# Exploring a nanobody interface with a Cellulomonas STAS domain

The target was a STAS domain-containing protein from Cellulomonas, and the sequence used may represent just one of its domains. The site was a largely helical surface with many nonpolar side chains. The binder was a 122-residue nanobody, numbered sequentially here rather than by an antibody scheme.

Target: MTSLSAGDGAGLIRADHAAPHRLVMSGEVDLAVVSTLRRELGVDDDPVRLAQALDGVDEVDMTEVTFADSSALGVIGALVLARQRAGVAPLRVVGAGMPVRSVLEISGMAAFLDLR

Starting nanobody: QVQLQESGGGSVQPGGSLTLSCAASGYTNGILVMGWFRQAPGKENEGVAAILVDFGATTYADSVKGRFTISRDNAKDTVYLRMNSLKPEDTAIYYCASSFVNTVTGEYSKYWGQGTQVTVSS

The predicted pose of the binder on its target:
């Protein structure tokens, strides 16, 4: 049985050291992955504090994402807020494939994004 | 069952104002996005404005920026669309839409109101 979690399903959110304005998500991005991110940023569940901690990010690469739940969308929402507070162009989301793109459309999040 | 109740539609002269409201009820999960779409005669449905509920971020169609304002009453799960400087081109049926997430299953659902007519004519 091949599952989406086996070998390439481990979730991750990371900053690219060469391009710190860019976040890369991969695998199954769920509550555990997002909780790790919040812990690394030193923030609690407050959406405003998460938005402040992610200020400066202008792109999320979701090319390798196989699953994204409401926790993952919460990170995207924080980035949207951060960019609106800064008065800059909408967040770019690149590489979202069919399952993830469908989630962004159905959730309504796509209306706040520059989807590529 | 989730229900969206729209109100505030009607007829107004060009340059006039209207405020639409949309109240959400019957949900068991949080609201993620609420917004407004419209469909004019002979045209496809277009997004007008939306608010990202937990974060307060808003977005607008270019055709309404500066004239329309979306806002939310957090205590009542009600979203408003204040429409100023109305033009004949704004004539349409306006639909409230809301998305919900089931926090146990992670499943998303989108719900629509029945629509309210806005008519802008002399």
């Amino acid at each position: 049985m091949t599952s989406l979690s086996a070998g390439d399903g481990a979730g991750l959110i990371r900053a690219d050291h060469a391009a710190p304005h860019r976040l890369v998500m991969s695998g199954e991005v769920d509550l555990a992955v997002v909780s790790t991110l919040r812990r690394e940023l030193g923030v609690d569940d407050d959406p405003v504090r998460l938005a402040q901690a992610l200020d400066g990010v202008d792109e999320v690469d979701m090319t390798e994402v196989t699953f994204a739940d409401s926790s993952a969308l919460g990170v995207i929402g924080a980035l949207v807020l951060a960019r609106q507070r800064a008065g800059v162009a909408p967040l770019r989301v690149v590489g979202a494939g069919m399952p993830v793109r469908s989630v962004l459309e159905i959730s309504g999040m796509a209306a706040f994004l520059d989807l590529r | 069952q989730v229900q969206l109740q729209e109100s505030g539609g009607g007829s107004v002269q060009p340059g006039g104002s209207l405020t639409l409201s949309c109240a959400a009820s019957g949900y068991t999960n949080g609201i993620l996005v609420m917004g407004w779409f419209r469909q004019a005669p002979g045209k496809e449905n277009e997004g007008v404005a939306a608010i990202l509920v937990d974060f307060g971020a808003t977005t607008y169609a270019d055709s309404v920026k500066g004239r329309f304002t979306i806002s939310r009453d957090n205590a009542k799960d009600t979203v408003y669309l204040r429409m100023n400087s109305l033009k004949p081109e704004d004539t349409a049926i306006y639909y409230c839409a809301s998305s919900f997430v089931n926090t146990v299953t992670g499943e998303y659902s989108k719900y629509w109101g029945q629509g309210t007519q806005v008519t802008v004519s002399s």

Every structure and every effect on binding described here came from computation, not experiment. A script chose the replacements, and each trial was built on and compared with the best design so far, called the reference.

## 1. F55L

Binder Phe55, in CDR2, lay against target Pro47, Gly74, Gly77, Ala78 and Leu81. The predicted change in binding for F55L was a large decrease. The variant had no reliable pose. Glycines and alanines leave a shallow surface on a helix, which a broad ring probably covered better than leucine could.

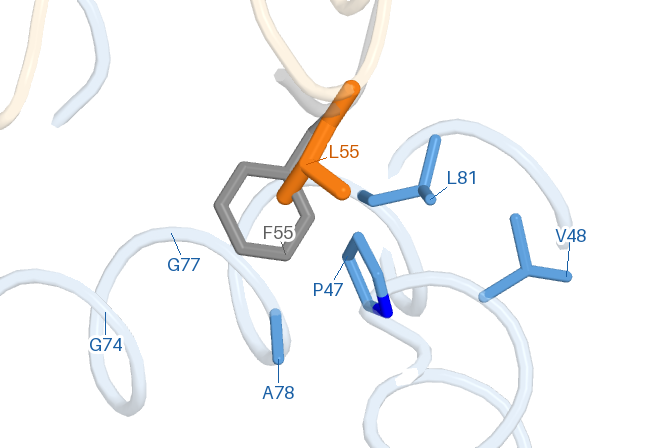
F55L, overlaid on the earlier design's pose, near target Pro47, Gly74, Gly77, Ala78 and Leu81, with the old side chain gray, the new one orange and target residues blue. Only one of the repeated predictions is pictured each time, with dashes for its possible hydrogen bonds; some don't hold up in repeat predictions, and the text doesn't count them.

## 2. V101G

Binder Val101, in CDR3, only grazed target Ser70. In the V101G variant, predicted recognition of the target was far better, and it became the reference. Glycine made no steady contact, while binder Leu32 gained target Met109 and binder Leu52 lost target Gly77. Removing a side chain branched close to the backbone may have let the loop settle.

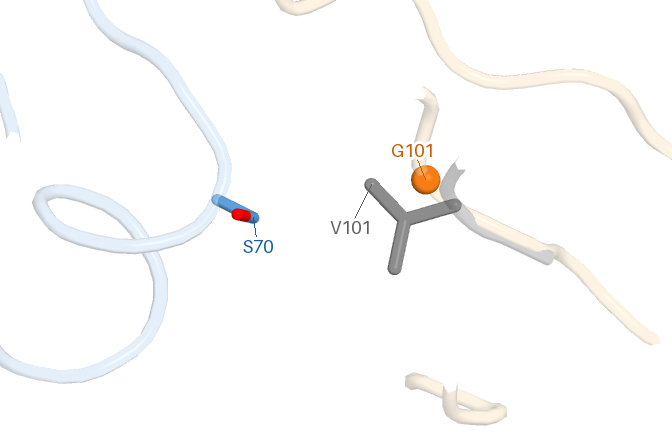
V101G beside target Ser70.

## 3. A57V and S99R

Binder Ala57, in CDR2, brushed target Val80, Leu81, Gln84 and Phe112. Binder Ser99, in CDR3, rested on target Ser107 and hydrogen-bonded to its backbone. With A57V and S99R in place, the nanobody was expected to bind far worse. No dependable pose emerged. Both side chains grew, so crowding at either position could have been responsible.

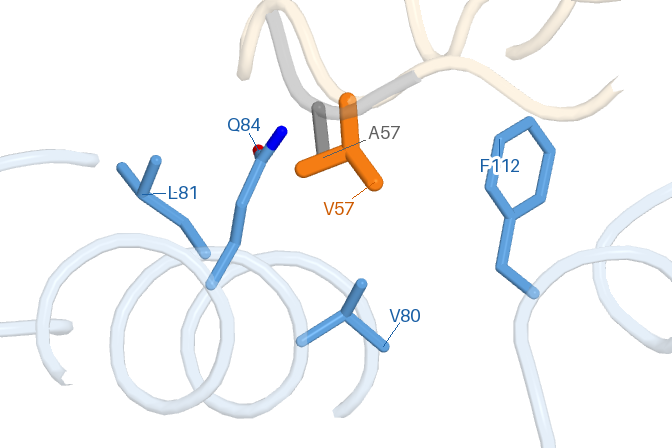
A57V near target Val80, Leu81, Gln84 and Phe112.

## 4. D54G

Binder Asp54, in CDR2, made only glancing contact with target Pro47. For D54G, the computed effect on binding was a large decrease. Glycine grazed the same proline, so the contacts did not explain the loss. Perhaps aspartate helped shape the turn that presented binder Phe55.

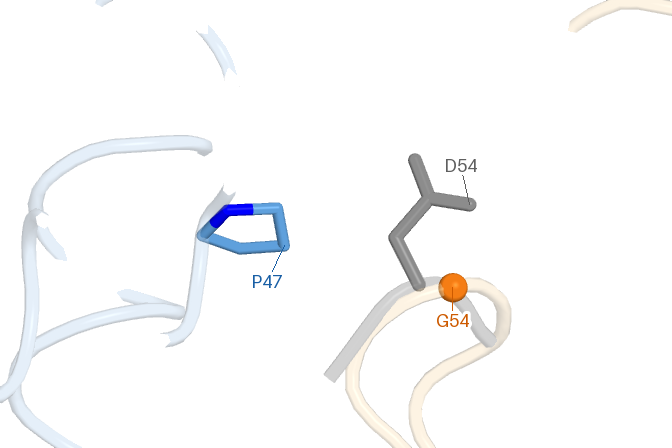
D54G beside target Pro47.

## 5. F55N

Binder Phe55 covered target Pro47 and the helix face from Gly74 to Leu81. In the F55N variant, modelled recognition was far poorer, and the pose was uncertain. Asparagine is small and polar, and like leucine it probably could not replace the ring's broad nonpolar surface.

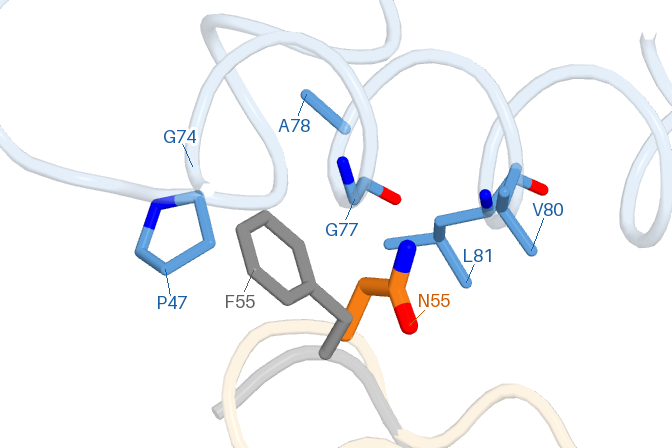
F55N, overlaid on the earlier design's pose, near target Pro47, Gly74, Gly77, Ala78 and Leu81.

## 6. S99T

Binder Ser99 touched target Ser107 and formed a hydrogen bond with its backbone. With S99T in place, the nanobody was predicted to bind worse. Threonine kept both interactions, leaving no obvious cause, though its extra methyl group may have fitted awkwardly.

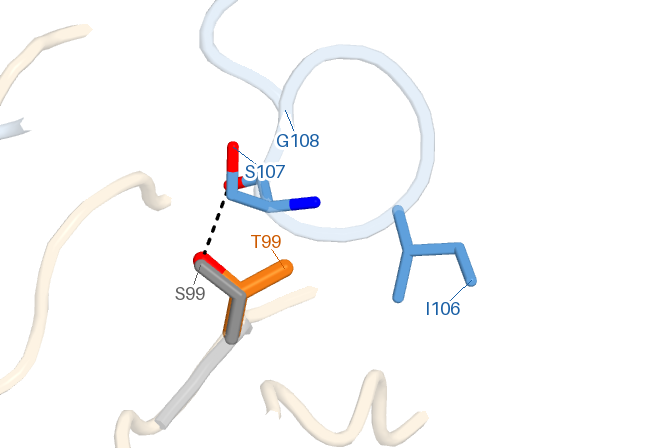
S99T near target Ile106, Ser107 and Gly108.

## 7. F55Y and T58L

In CDR2, binder Phe55 spanned the target patch around Gly77, and the backbone of binder Thr58 hydrogen-bonded to target Gln84. The predicted change for F55Y with T58L was a large drop in binding.

Tyr55 gained a hydrogen bond to the backbone of target Gly74 but lost Leu81. Leu58 kept the bond to Gln84, and binder Leu52 regained target Gly77. The hydroxyl may have shifted the ring unfavorably, although T58L could also have been responsible.

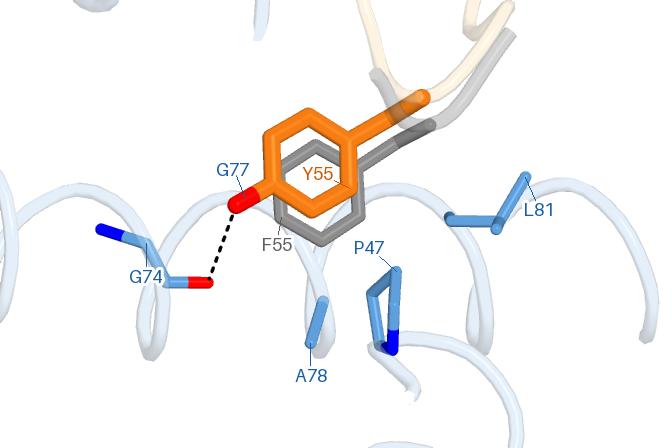
F55Y near target Pro47, Gly74, Gly77, Ala78 and Leu81.

## 8. A57L

Binder Ala57 sat just within reach of target Val80, Leu81, Gln84 and Phe112. In the A57L variant, computed recognition was far poorer. The complex could not be modelled with confidence. Despite the mostly nonpolar surroundings, there was probably room for little more than a methyl group, which would also fit the trial containing A57V.

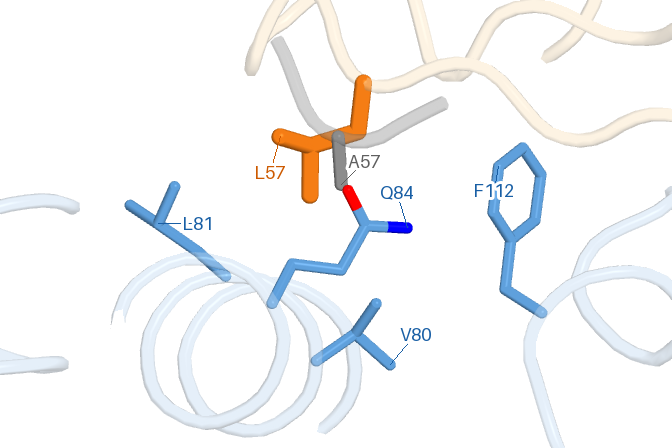
A57L near target Val80, Leu81, Gln84 and Phe112.

## 9. V33S and E107V

Binder Val33, in CDR1, nestled against target Gly108 and Phe112, whereas binder Glu107, in CDR3, had no steady partner. With V33S and E107V in place, the nanobody was expected to bind far worse.

Ser33 traded that packing for a hydrogen bond to the backbone of target Ser107, and binder Ser99 gained one to the backbone of target Ile106. Binder Val107 stayed out of steady contact. Lost nonpolar packing seemed the likelier cause, but neither replacement was tested alone.

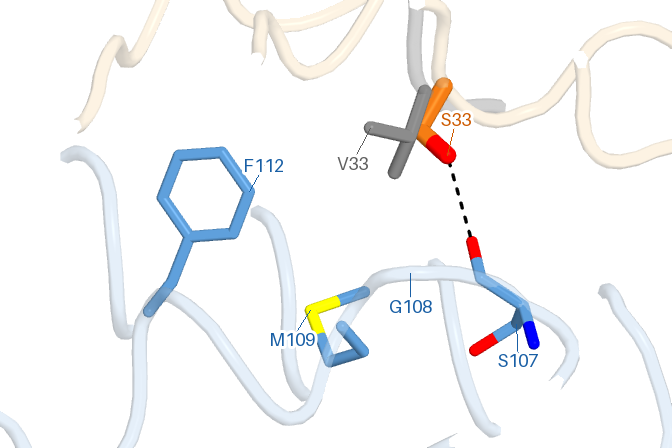
V33S near target Ser107, Gly108, Met109 and Phe112.

## 10. S99N

Binder Ser99 held the backbone of target Ser107 through a hydrogen bond. The modelled effect of S99N on binding was a decrease. Asparagine bonded to the backbone of target Ile106 instead and touched Ser107 and Gly108, while binder Tyr108 lost target Ser70. Together with the threonine result, this suggested a space best suited to serine's small size.

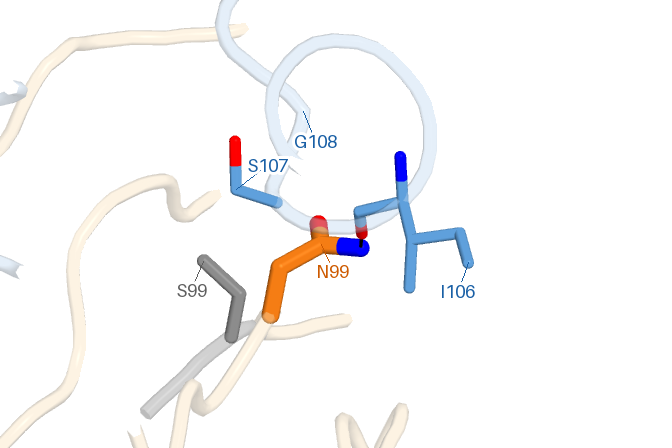
S99N near target Ile106, Ser107 and Gly108.

## 11. Y108E

Binder Tyr108, in CDR3, leaned on target Ser70, Leu73, Val103 and Ser107. In the Y108E variant, predicted recognition was far poorer. Glutamate held no steady contact, although binder Ala57 now packed against target Phe112. A charged side chain was probably a poor match for the leucine and valine that the ring had covered.

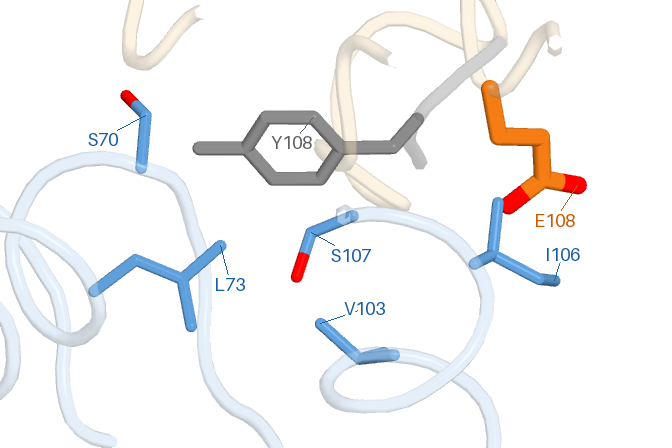
Y108E near target Ser70, Leu73, Val103, Ile106 and Ser107.

## 12. G101Y and Y108F

Binder Gly101 had no lasting contact, and binder Tyr108 lay across target Ser70, Leu73, Val103 and Ser107. With G101Y and Y108F in place, the nanobody was predicted to bind better, and this design became the reference.

Tyr101 reached target Ser70, while Phe108 kept the old ring's partners and added target Asp69. The added ring, the removed hydroxyl or both may have improved the packing.

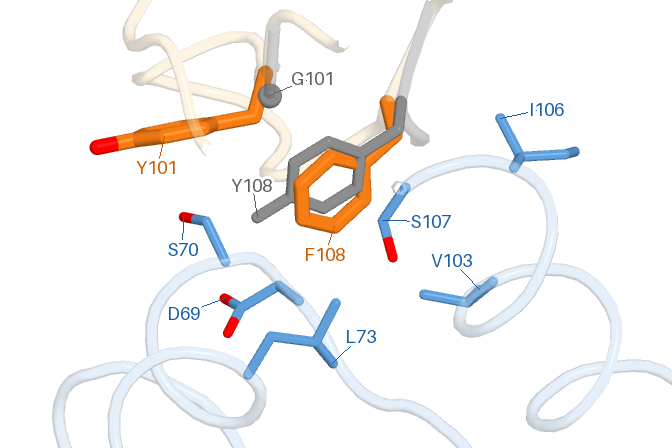
Y108F and G101Y near target Asp69, Ser70, Leu73, Val103 and Ser107.

## 13. E107K

Binder Glu107 made no consistent contact with the target. For E107K, computed binding was essentially unchanged, and the reference stayed. Lysine found no partner either, though binder Leu32 lost target Met109. Tolerance of a charge reversal suggested that this position lay outside the interface.

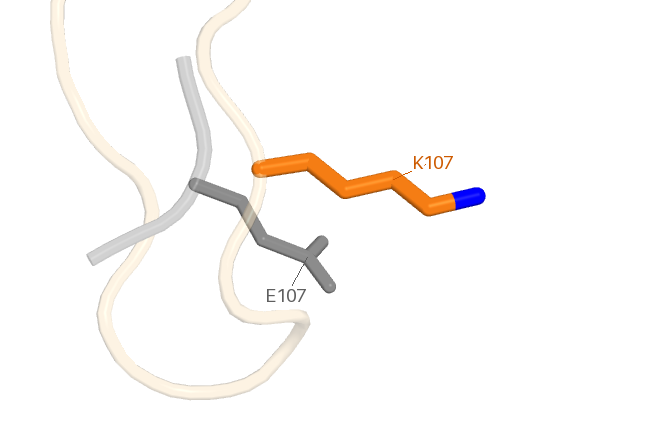
E107K, with no target residue close enough to be drawn.

## 14. V33L and I51V

Binder Val33 met target Gly108 and Phe112, and binder Ile51, in CDR2, just skimmed that same phenylalanine. In the variant with V33L and I51V, modelled recognition was far poorer. No trustworthy pose was found. Leucine may have been too long for the space, but I51V could have contributed.

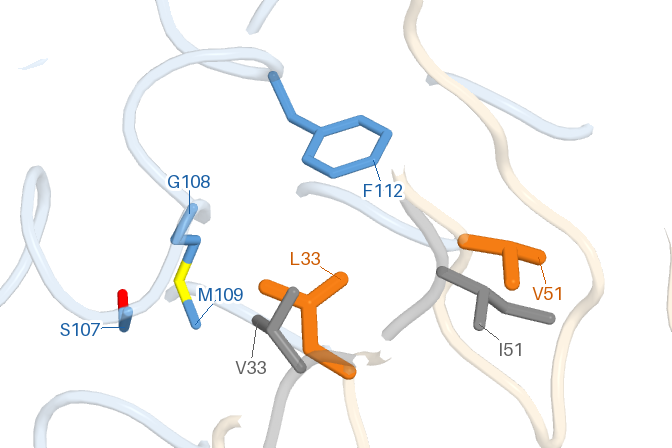
V33L and I51V near target Ser107, Gly108, Met109 and Phe112.

## 15. V33I

Binder Val33 occupied the space beside target Gly108 and Phe112. With V33I in place, the nanobody was expected to bind far worse, and its placement was uncertain. Isoleucine adds just one carbon, so the fit was probably very tight. The serine and leucine variants were also consistent with a need for valine's size and nonpolar character.

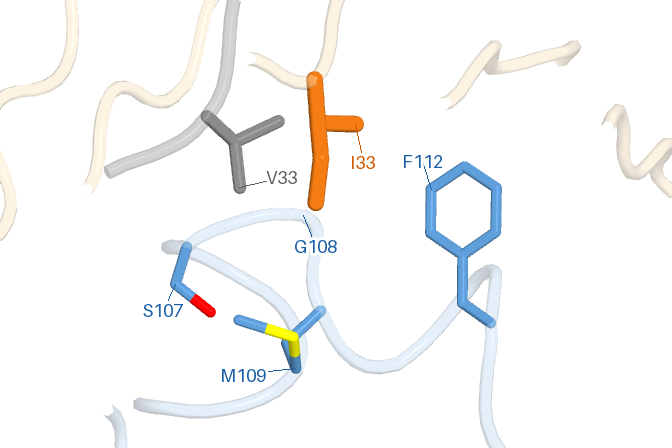
V33I near target Ser107, Gly108, Met109 and Phe112.

## 16. F108L

Binder Phe108 contacted target Asp69, Ser70, Leu73, Val103 and Ser107. The predicted change in binding for F108L was a decrease. Leucine kept Leu73, Val103 and Ser107 but lost Asp69 and Ser70, while binder Leu52 picked up target Gly77. It apparently served the nonpolar part of the patch but lacked the ring's reach.

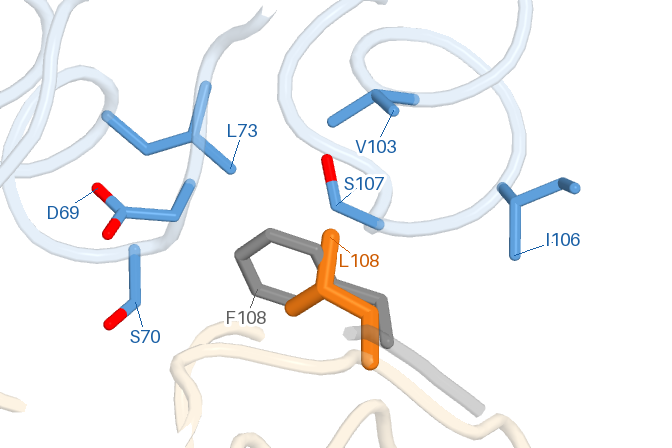
F108L near target Asp69, Ser70, Leu73, Val103 and Ser107.

## 17. Y101I and F108Y

Binder Tyr101 rested on target Ser70, and binder Phe108 stretched from target Asp69 and Ser70 to Val103 and Ser107. In the variant with Y101I and F108Y, computed recognition was far poorer.

Ile101 still touched Ser70, but Tyr108 lost Asp69 and Ser70 and gained target Ile106. Binder Leu32 also lost target Leu73. The pair resembled the starting valine and tyrosine, hinting again that branching near the backbone was unfavorable at binder position 101, although the two effects could not be separated.

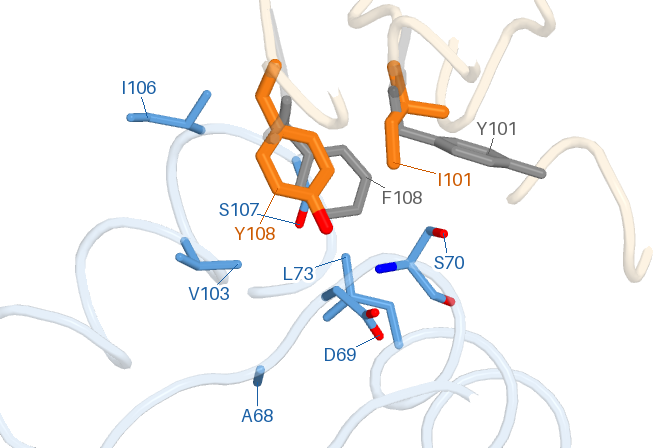
F108Y and Y101I near target Asp69, Ser70, Leu73, Val103, Ile106 and Ser107.

## 18. L32F

Binder Leu32, in CDR1, packed against target Leu73 and Met109. With L32F in place, the nanobody was predicted to bind better, and it became the reference. Phenylalanine kept both partners and added target Ser107, probably filling the space between the helices more completely.

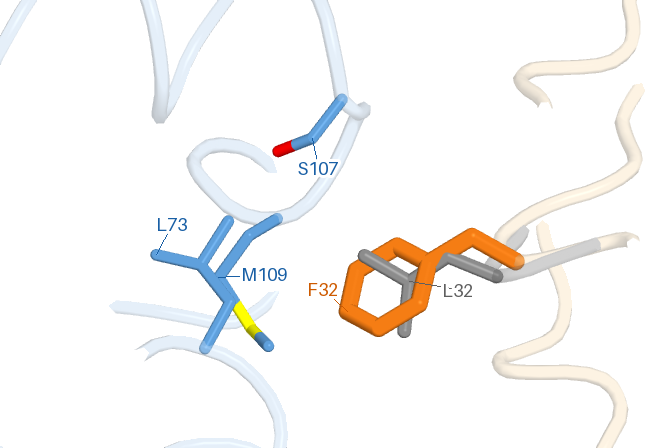
L32F near target Leu73, Ser107 and Met109.

## What this target wants from a binder

The best design came from trial 18 and carried L32F, V101Y and Y108F relative to the start. Its interface was modelled with confidence, and its predicted binding was far better than that of the starting nanobody.

Final nanobody: QVQLQESGGGSVQPGGSLTLSCAASGYTNGIFVMGWFRQAPGKENEGVAAILVDFGATTYADSVKGRFTISRDNAKDTVYLRMNSLKPEDTAIYYCASSFYNTVTGEFSKYWGQGTQVTVSS

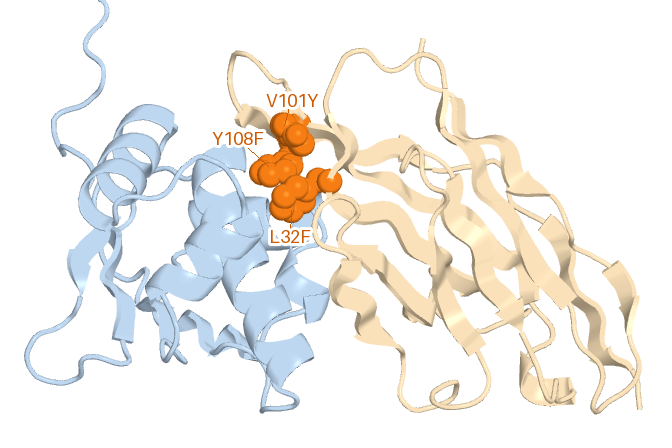
The final complex, with the target pale blue, the binder pale orange and side chains that differ from the start shown as orange spheres.

The predictions favored phenylalanine at three binder positions: 55 over target Pro47 and the Gly74 to Leu81 helix face, 32 against target Leu73 and Met109, and 108 across target Ser70, Leu73 and Val103. Leucine did less well at each.

Between the rings, they favored compact side chains on the binder: Val33 against target Gly108 and Phe112, Ala57 against target Leu81 and Phe112, and Ser99 bonding to the backbone of target Ser107. Binder Ala50, Leu52 and Thr59 also surrounded Phe112 but were never varied. Backbone hydrogen bonds linked binder Thr58 to target Gln84 and binder Gly106 to target Ser70.

At binder position 101, the predictions favored glycine, or tyrosine paired with Phe108, over designs with valine or isoleucine. They argued against enlarging binder positions 33, 57 or 99, against asparagine at 55 or glutamate at 108, and against replacing Asp54 with glycine, however little it touched the target.